# A minibinder for a Dethiobacter bis(5'-nucleosyl)-tetraphosphatase

An arginine projects from the first helix of the target, bis(5'-nucleosyl)-tetraphosphatase (symmetrical) from Dethiobacter, in a site made of helices and neighbouring loops. The binder has 63 residues, with two helices and looped ends. All structures and binding outcomes here are computed predictions, not measurements.

Target sequence: MPVEPTIQLLREKLPPALFLHCSSVAKTAVELASDLGADKSQAQLAGLLHDCARHLSPGELFFLAEANDIEVDWFHRRYPVLLHAPIGAFIARSWGFNDETVLDAIRCHTLGLPGMSLLGRILYAADKIEPGRNYPGVEQLRVKICNDFHSGLLDVVAHSISYIMSGKQAVHPSTVSFWNWLLDITL

Starting binder: MNDFLDFLTEEERAQFERMRELNYRLSMARSRGDRAEYRRLYREFRRLMGGYYFDEPYDDEFR

A model of the two together, with the target as the first chain:
């Protein structure tokens, strides 16, 4: 789908604030892709689409998961909002977006996945550090990402795990495996 | 390429710039320890972002 119809579709489908977030992530992902020599068109599309299910209620997410054979484990039952990643990939496909590299990045953007593609790592990082983020330490993470992408991404994942643990919330096994895998490839 | 930015409306571009301005002012208020100004700016920022951008890794609702 060309860029202009995609923007028109997202403007129609998403609440304005969510569209603002998706646009901010897309811009950040394109900048990272440019720096890393990755496909900027894929990065743009992944950013624009990644949260297209973020506004859906838990009931809506569960209904779509069941109707479309998307797995809902105990973790997603406890944290239904995390279904927006796999449901978002499904919705994007239903709108006619068929690039599997883009859809895989969307599917994994919240929890991470060991062996995640460069596009997936770019989307994960962009979502955490885009200019709309304002948690303590985000400025330093942006600098580290710019200076050494994978070293900075390690710190982003570490920050996320620490925050989850400080709130005494469950850490998904996929996120732990993602951290360990990143550590192995980063030195 | 650059392409999706070319298709944003003037209002959408203004929202983008407002987000960046608020983020900068929040960062300055935090570094100065100006808690009253930070809290005021944060309410405006949350209103702009519609609650989708809590500083939670994956679910702001469980806080």
């Amino acid at each position: 789908m060309p860029v202009e119809p995609t923007i028109q579709l997202l403007r129609e489908k998403l609440p304005p604030a969510l569209f603002l977030h998706c646009s901010s992530v897309a811009k950040t992902a394109v900048e990272l892709a440019s720096d890393l020599g990755a496909d900027k068109s894929q990065a743009q599309l992944a950013g624009l689409l990644h949260d297209c299910a973020r506004h859906l209620s838990p009931g809506e997410l569960f209904f779509l998961a069941e109707a479309n054979d998307i797995e809902v484990d105990w973790f997603h039952r406890r944290y239904p909002v995390l279904l927006h990643a796999p449901i978002g990939a499904f919705i994007a496909r239903s709108w006619g977006f068929n690039d599997e590299t883009v859809l895989d990045a969307i599917r994994c953007h919240t929890l991470g996945l060991p062996g995640m593609s460069l596009l997936g790592r770019i989307l994960y990082a962009a979502d955490k550090i885009e200019p709309g983020r304002n948690y303590p330490g985000v400025e330093q993470l942006r600098v580290k990402i710019c200076n050494d992408f994978h070293s900075g991404l390690l710190d982003v994942v570490a920050h996320s795990i620490s925050y989850i643990m400080s709130g005494k919330q469950a850490v998904h096994p996929s996120t732990v495996s993602f951290w360990n895998w990143l550590l192995d490839i980063t030195l | 390429m650059n392409d999706f930015l070319d298709f944003l409306t003037e209002e959408e571009r203004a929202q983008f710039e407002r987000m960046r301005e608020l983020n900068y002012r929040l960062s300055m208020a935090r570094s100065r320890g100006d808690r009253a100004e930070y809290r005021r700016l944060y309410r405006e920022f949350r209103r702009l972002m519609g609650g989708y951008y809590f500083d939670e890794p994956y679910d702001d609702e469980f806080r």

Each candidate is made from the best design so far and compared with it. Mutations are always in the binder, and they come in pairs, so their individual effects can only be inferred.

## The first binder helix and its flanking loops

The first candidate has leucine in place of Gln15, which touches target Leu20, and threonine in place of Phe16, which lies across target Leu20, Ser23, Ser24 and Lys27. Here the mutations lower predicted binding. The binder adopts a different pose, with Leu15 against target Pro16, Ala17 and Leu20, while Thr16 only grazes Leu20. Threonine is probably too small to replace the ring. The starting design stays.

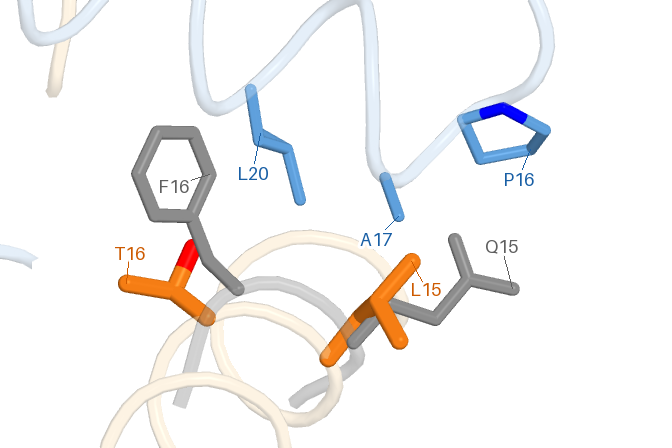
Leu15 and Thr16 near target Pro16, Ala17 and Leu20, with the old binder laid onto the new pose; old side chains are gray, new ones orange and target residues blue. The close-ups each come from a single predicted structure, whose polar contacts are dashed; the discussion ignores those that don't recur across predictions.

Next, tyrosine takes the place of Leu8, a loop residue resting on target Phe19, and valine that of Arg30, which hydrogen-bonds to the target's Asn134 backbone and pairs with its Glu139. When these are introduced, the predicted complex is much weaker. No reliable pose emerges. Valine cannot make arginine's polar bonds, and tyrosine may crowd Phe19.

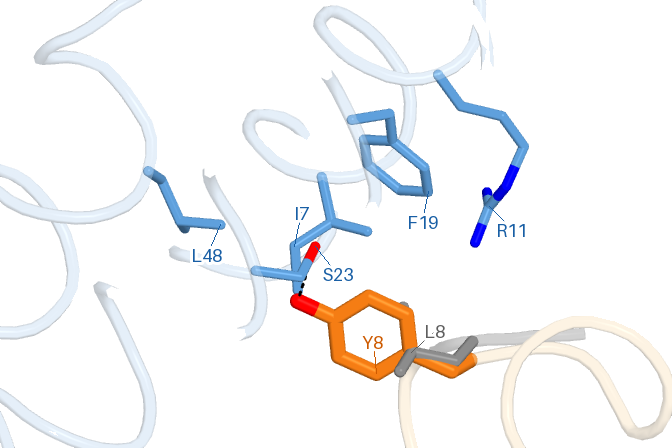
Tyrosine in place of Leu8, with target Arg11, Phe19 and Ser23.

The same positions, facing target Phe19 and the Asn134 loop, now receive isoleucine in place of Leu8 and aspartate in place of Arg30. For this pair, predicted binding is lower. The pose shifts, Ile8 only brushes target Arg11 and Phe19, Asp30 finds no lasting partner, and binder Leu26 leaves target Asn134. A short acid plausibly suits the neighbourhood of target Glu139 poorly.

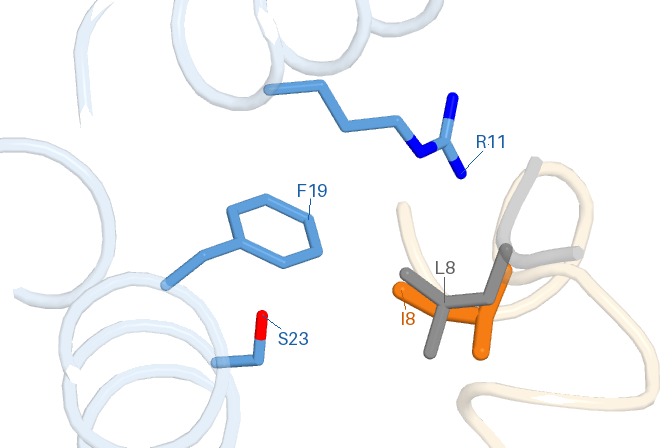
Isoleucine in place of Leu8, with target Arg11, Phe19 and Ser23.

Another candidate puts proline in place of Arg30, the partner of target Asn134 and Glu139, and tryptophan in place of Tyr52, which nestles among target Pro15, Ala17, Leu18, Arg54 and His55. Compared with the best design so far, these produce far looser predicted binding. The binder cannot be placed with confidence. Proline may disturb the helix, and tryptophan may not fit the tyrosine's niche.

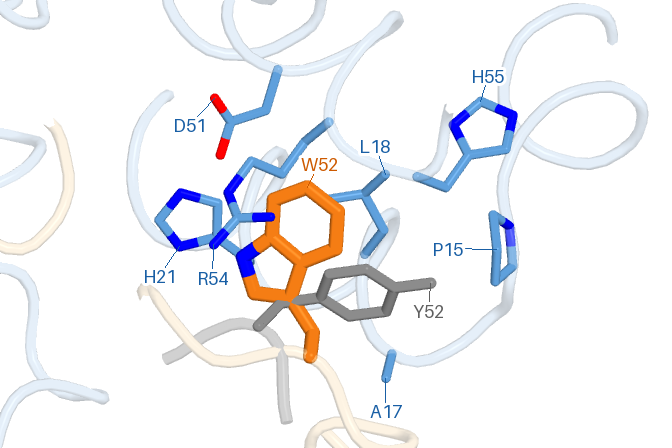
Tryptophan in place of Tyr52, laid onto the earlier pose, with target Pro15, Leu18, Arg54 and His55.

## The terminal loops

Lysine in place of Glu56, which touches and hydrogen-bonds to target Tyr163, is combined with valine in place of Phe62, which has no consistent contact. Here the mutations keep predicted binding about steady. Lys56 only skims Tyr163, Val62 stays free, and binder Met49 gains target His21. The glutamate's hydrogen bond seems dispensable, but with no gain the starting design is retained.

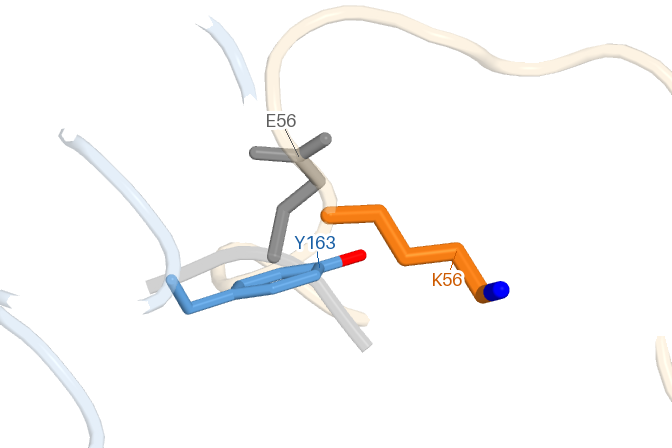
Lysine in place of Glu56, beside target Tyr163.

At the other end, alanine goes in place of Phe4 and proline in place of Thr9, which lightly touches target Arg11. Phe4 fills a pocket lined by target Ile7, Ser23, Ala26, Lys27, Gln44 and Leu48. When both are introduced, the modelled complex is much weaker. The pose shifts, Ala4 ends up at target Pro131, Pro9 makes no lasting contact, and binder Phe7 loses its backbone bond to target Arg11. A methyl group is probably too little to hold the pocket.

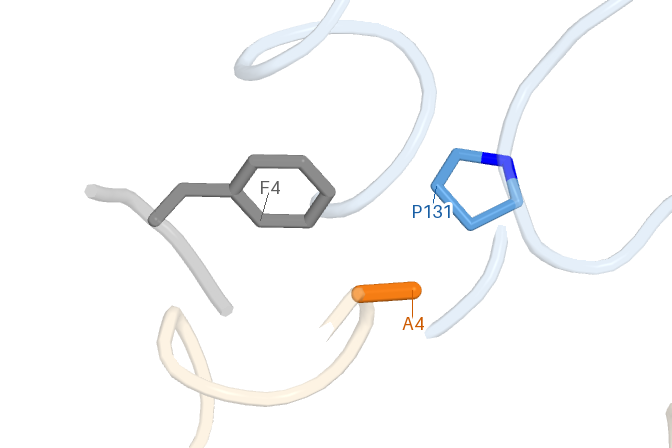
Alanine in place of Phe4, near target Pro131, with the old binder laid onto the new pose.

Histidine in place of Arg30, which bonds to target Asn134 and Glu139, accompanies arginine in place of Asp55, which has a backbone hydrogen bond with target Tyr163. For these mutations, predicted binding is lower. Arg55 leans on Tyr163, but His30 holds no stable contact and binder Leu26 loses target Asn134. Histidine may lack the reach for that loop.

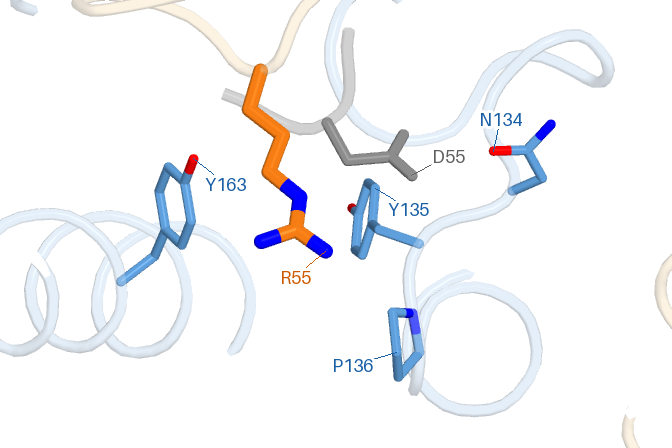
Arginine in place of Asp55, with target Asn134, Tyr135, Pro136 and Tyr163.

The next candidate has arginine in place of Leu8, beside target Phe19, and lysine in place of Tyr52, in the niche between target Pro15 and His55. Against the best design so far, they produce far looser predicted binding. The pose becomes uncertain. Both put charge where a leucine or a ring lay against the target, and lysine may also be repelled by target Arg54.

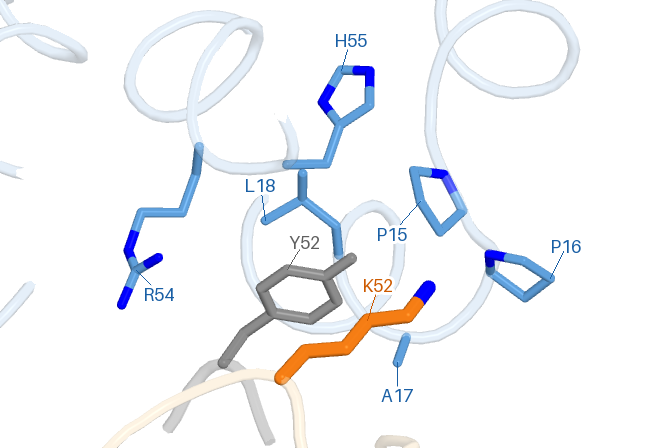
Lysine in place of Tyr52, laid onto the earlier pose, with target Pro15, Leu18, Arg54 and His55.

## The target surface from Arg11 to Lys27

Glutamine in place of Glu12, which forms a salt bridge with target Arg11 and touches Phe19, comes with histidine in place of Arg20, which grazes target Lys27 and Pro131. Here the pair sharply lowers predicted binding. No dependable pose is found. Glutamine keeps glutamate's shape without its charge, so the missing salt bridge is a likely cause.

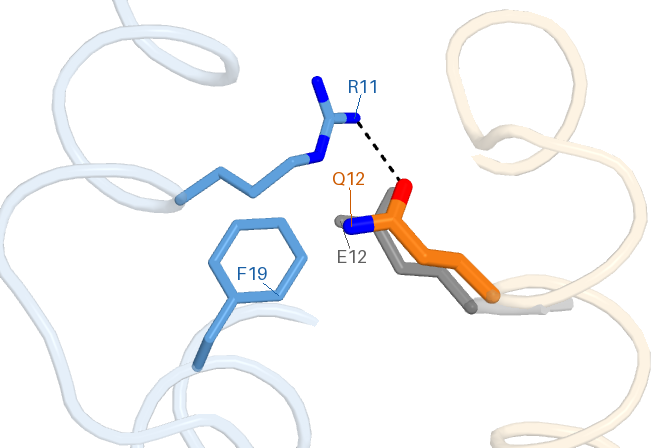
Glutamine in place of Glu12, with target Arg11 and Phe19.

Histidine then goes in place of Phe16, which spans the target helix from Leu20 to Lys27, and aspartate in place of Met49, which contacts target Leu20. When they are introduced, the predicted complex is much weaker. The binder has no well-defined position. Both mutations bring polar groups to a leucine, which probably prefers nonpolar neighbours.

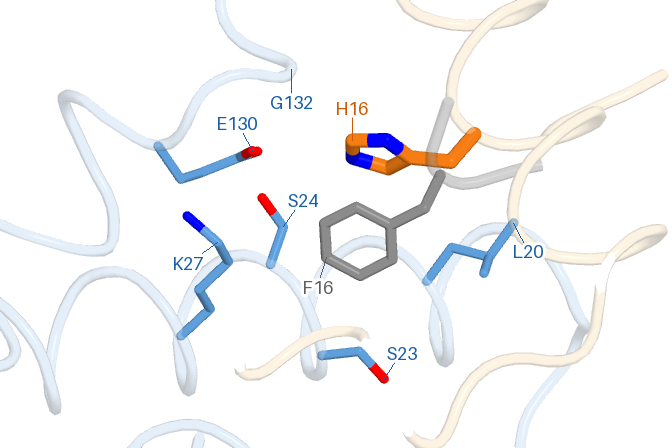
Histidine in place of Phe16, with target Leu20, Ser23, Ser24 and Lys27.

Isoleucine in place of Phe4, in the pocket by target Ile7 and Leu48, is paired with asparagine in place of Asp55, the backbone-bonded partner of target Tyr163. For this candidate, predicted binding is higher, and it becomes the best design so far. Ile4 retains target Ile7, Lys27, Gln44 and Leu48, while Asn55 lies against target Tyr135 and Tyr163. Binder Asp3 gains a salt bridge with target Lys27, although binder Phe16 and Met19 lose target Leu20. The pocket appears to need hydrophobic bulk but not a ring.

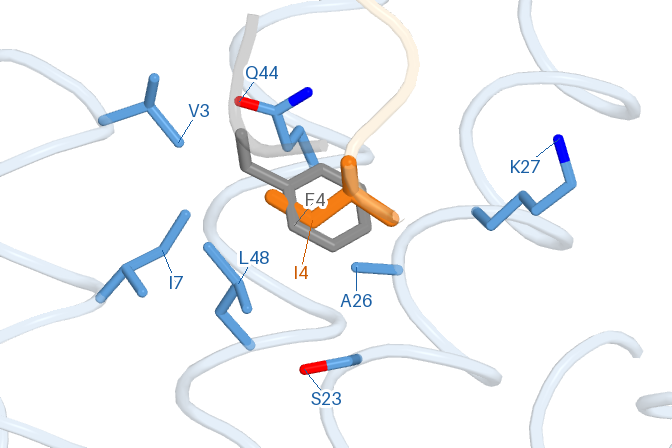
Isoleucine in place of Phe4, with target Ile7, Lys27, Gln44 and Leu48.

On this new background, alanine goes in place of Leu5, which touches target Lys27, and lysine in place of Pro57, now against target Thr110. Relative to the best design so far, they produce looser predicted binding. Neither new residue keeps a contact, and binder Ile4 trades target Lys27 for Ala26. Leucine may help by covering the lysine's hydrocarbon stem, and proline by stiffening the tail.

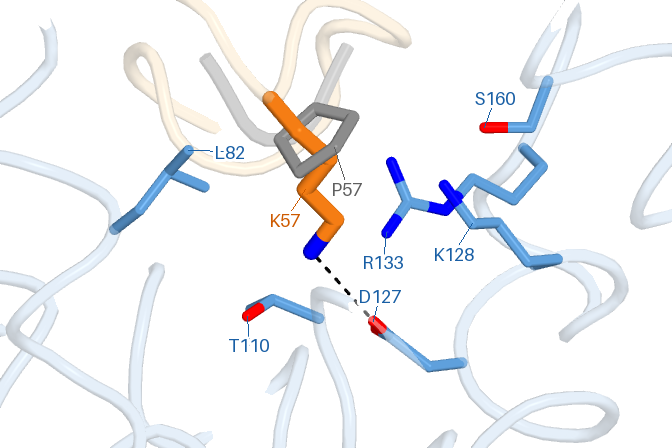
Lysine in place of Pro57, with target Leu82, Thr110 and Arg133.

## Target Arg11 and the Pro131 loop

Glutamine in place of Glu12, which pairs with target Arg11 and touches Phe19 and Leu20, now joins histidine in place of Phe45, a slight contact of target Gly132 and Asn134. Here predicted binding drops steeply. No trustworthy pose remains. A similar loss with a different companion mutation strengthens the case for the salt bridge.

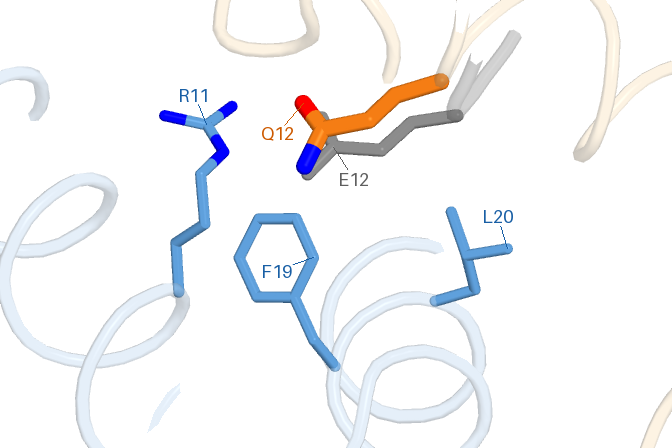
Glutamine in place of Glu12, laid onto the earlier pose, with target Arg11, Phe19 and Leu20.

Alanine goes in place of Phe7, which covers target Val3, Glu4 and Ile7 and bonds through its backbone to Arg11. Methionine goes in place of Arg30, which engages target Asn134, Pro136 and Glu139. When both are introduced, the predicted complex is much weaker. Ala7 makes only glancing contacts, and Met30 keeps Pro136 but no polar bonds. Losing either the ring or the charge could account for this.

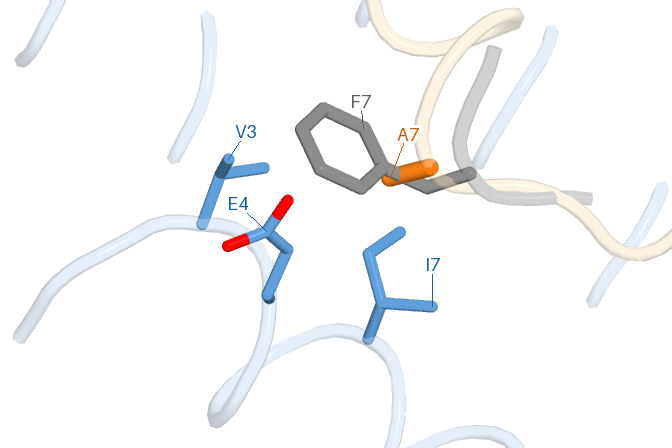
Alanine in place of Phe7, with target Val3, Glu4 and Ile7.

Tyrosine in place of Phe7, over target Val3, Glu4 and Ile7, is combined with aspartate in place of Glu56, beside target Tyr163. For these mutations, predicted binding is higher, and both are carried forward. Each keeps its predecessor's contacts, while binder Met49 gains target Leu20 and binder Pro57 gains target Ile164. The tail may sit more closely, but the contacts do not clearly explain the improvement.

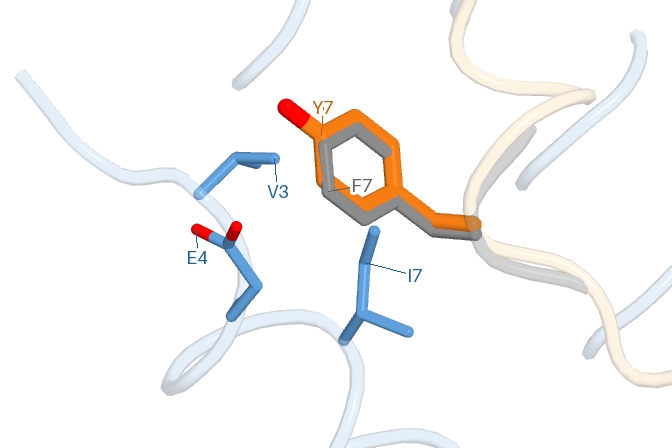
Tyrosine in place of Phe7, with target Val3, Glu4 and Ile7.

Glycine in place of Gln15, which touches target Leu20, comes with alanine in place of Asn23, which hydrogen-bonds to target Pro131, Gly132 and Asn134. Compared with the best design so far, they produce tighter predicted binding, and both are kept. Gly15 hardly reaches Leu20, and Ala23 rests on Gly132. Binder Met49 gains target His21, while binder Tyr52 loses target Ala17. Smaller side chains may let the helix settle closer, making up for the lost hydrogen bonds.

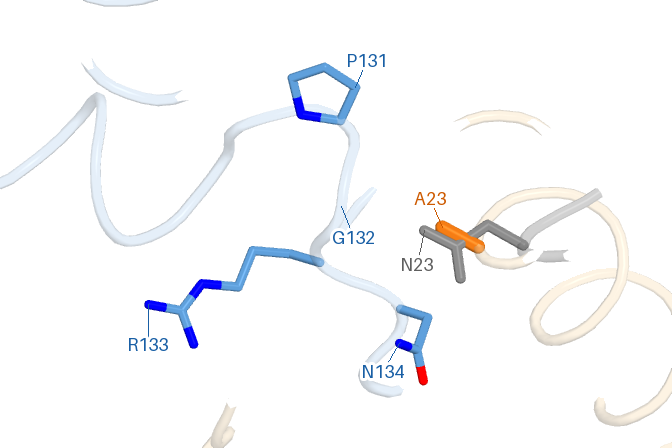
Alanine in place of Asn23, with target Pro131, Gly132, Arg133 and Asn134.

Lysine in place of Glu12, the partner of target Arg11 and Phe19, is paired with phenylalanine in place of Tyr38, which brushes target Asn134. Here the mutations greatly lower predicted binding, and neither is kept. The pose is unresolved. A positive charge facing Arg11 would be expected to repel, consistent with the losses seen with glutamine.

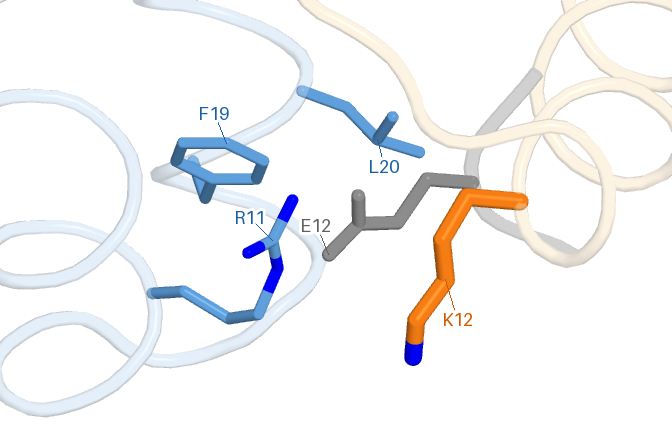
Lysine in place of Glu12, laid onto the earlier pose, with target Arg11, Phe19 and Leu20.

## The whole interface

The best design overall carries Ile4, Tyr7, Gly15, Ala23, Asn55 and Asp56. Its interface is modelled with confidence, and its predicted binding is far better than that of the starting design.

Final binder: MNDILDYLTEEERAGFERMRELAYRLSMARSRGDRAEYRRLYREFRRLMGGYYFNDPYDDEFR

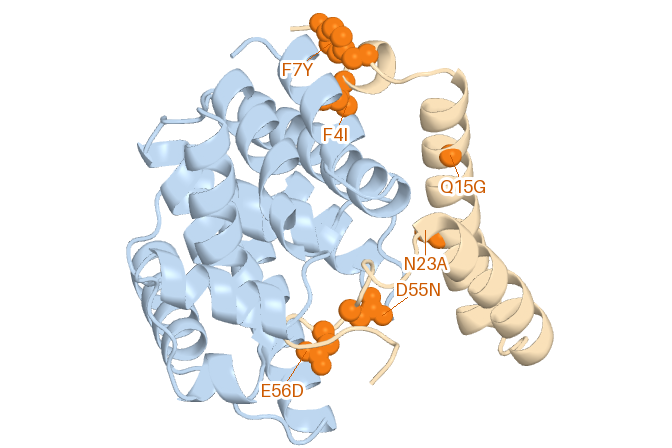
The final complex, with the target pale blue, the binder pale orange and side chains that differ from the start as orange spheres.

The predictions favor hydrophobic bulk along the binder's N-terminal loop: isoleucine at 4 in the pocket by target Ile7 and Leu48, an aromatic ring at 7 over target Val3 and Ile7, and leucines at 5 and 8 against target Lys27 and Phe19. In the first helix they favor glutamate at 12 opposite target Arg11, phenylalanine at 16, and small residues at 15 and 23. Arginine is preferred at 30, where it still bonds to the target's Asn134 backbone in the final model, although the salt bridge to Glu139 is no longer seen.

Further along the binder, Met49 against target Leu20 and Tyr52 in its niche are favored. Tyr58, never mutated, anchors the tail among target Tyr79, Leu82 and Ile164, while position 56 appears to tolerate either charge.

With the caution that no mutation is tested alone, the predictions argue against removing or reversing the charge at 12, replacing Arg30 or Pro57, shrinking 4, 5 or 7 to alanine, and putting polar or charged groups at 8, 16 or 49 or a lysine or tryptophan at 52.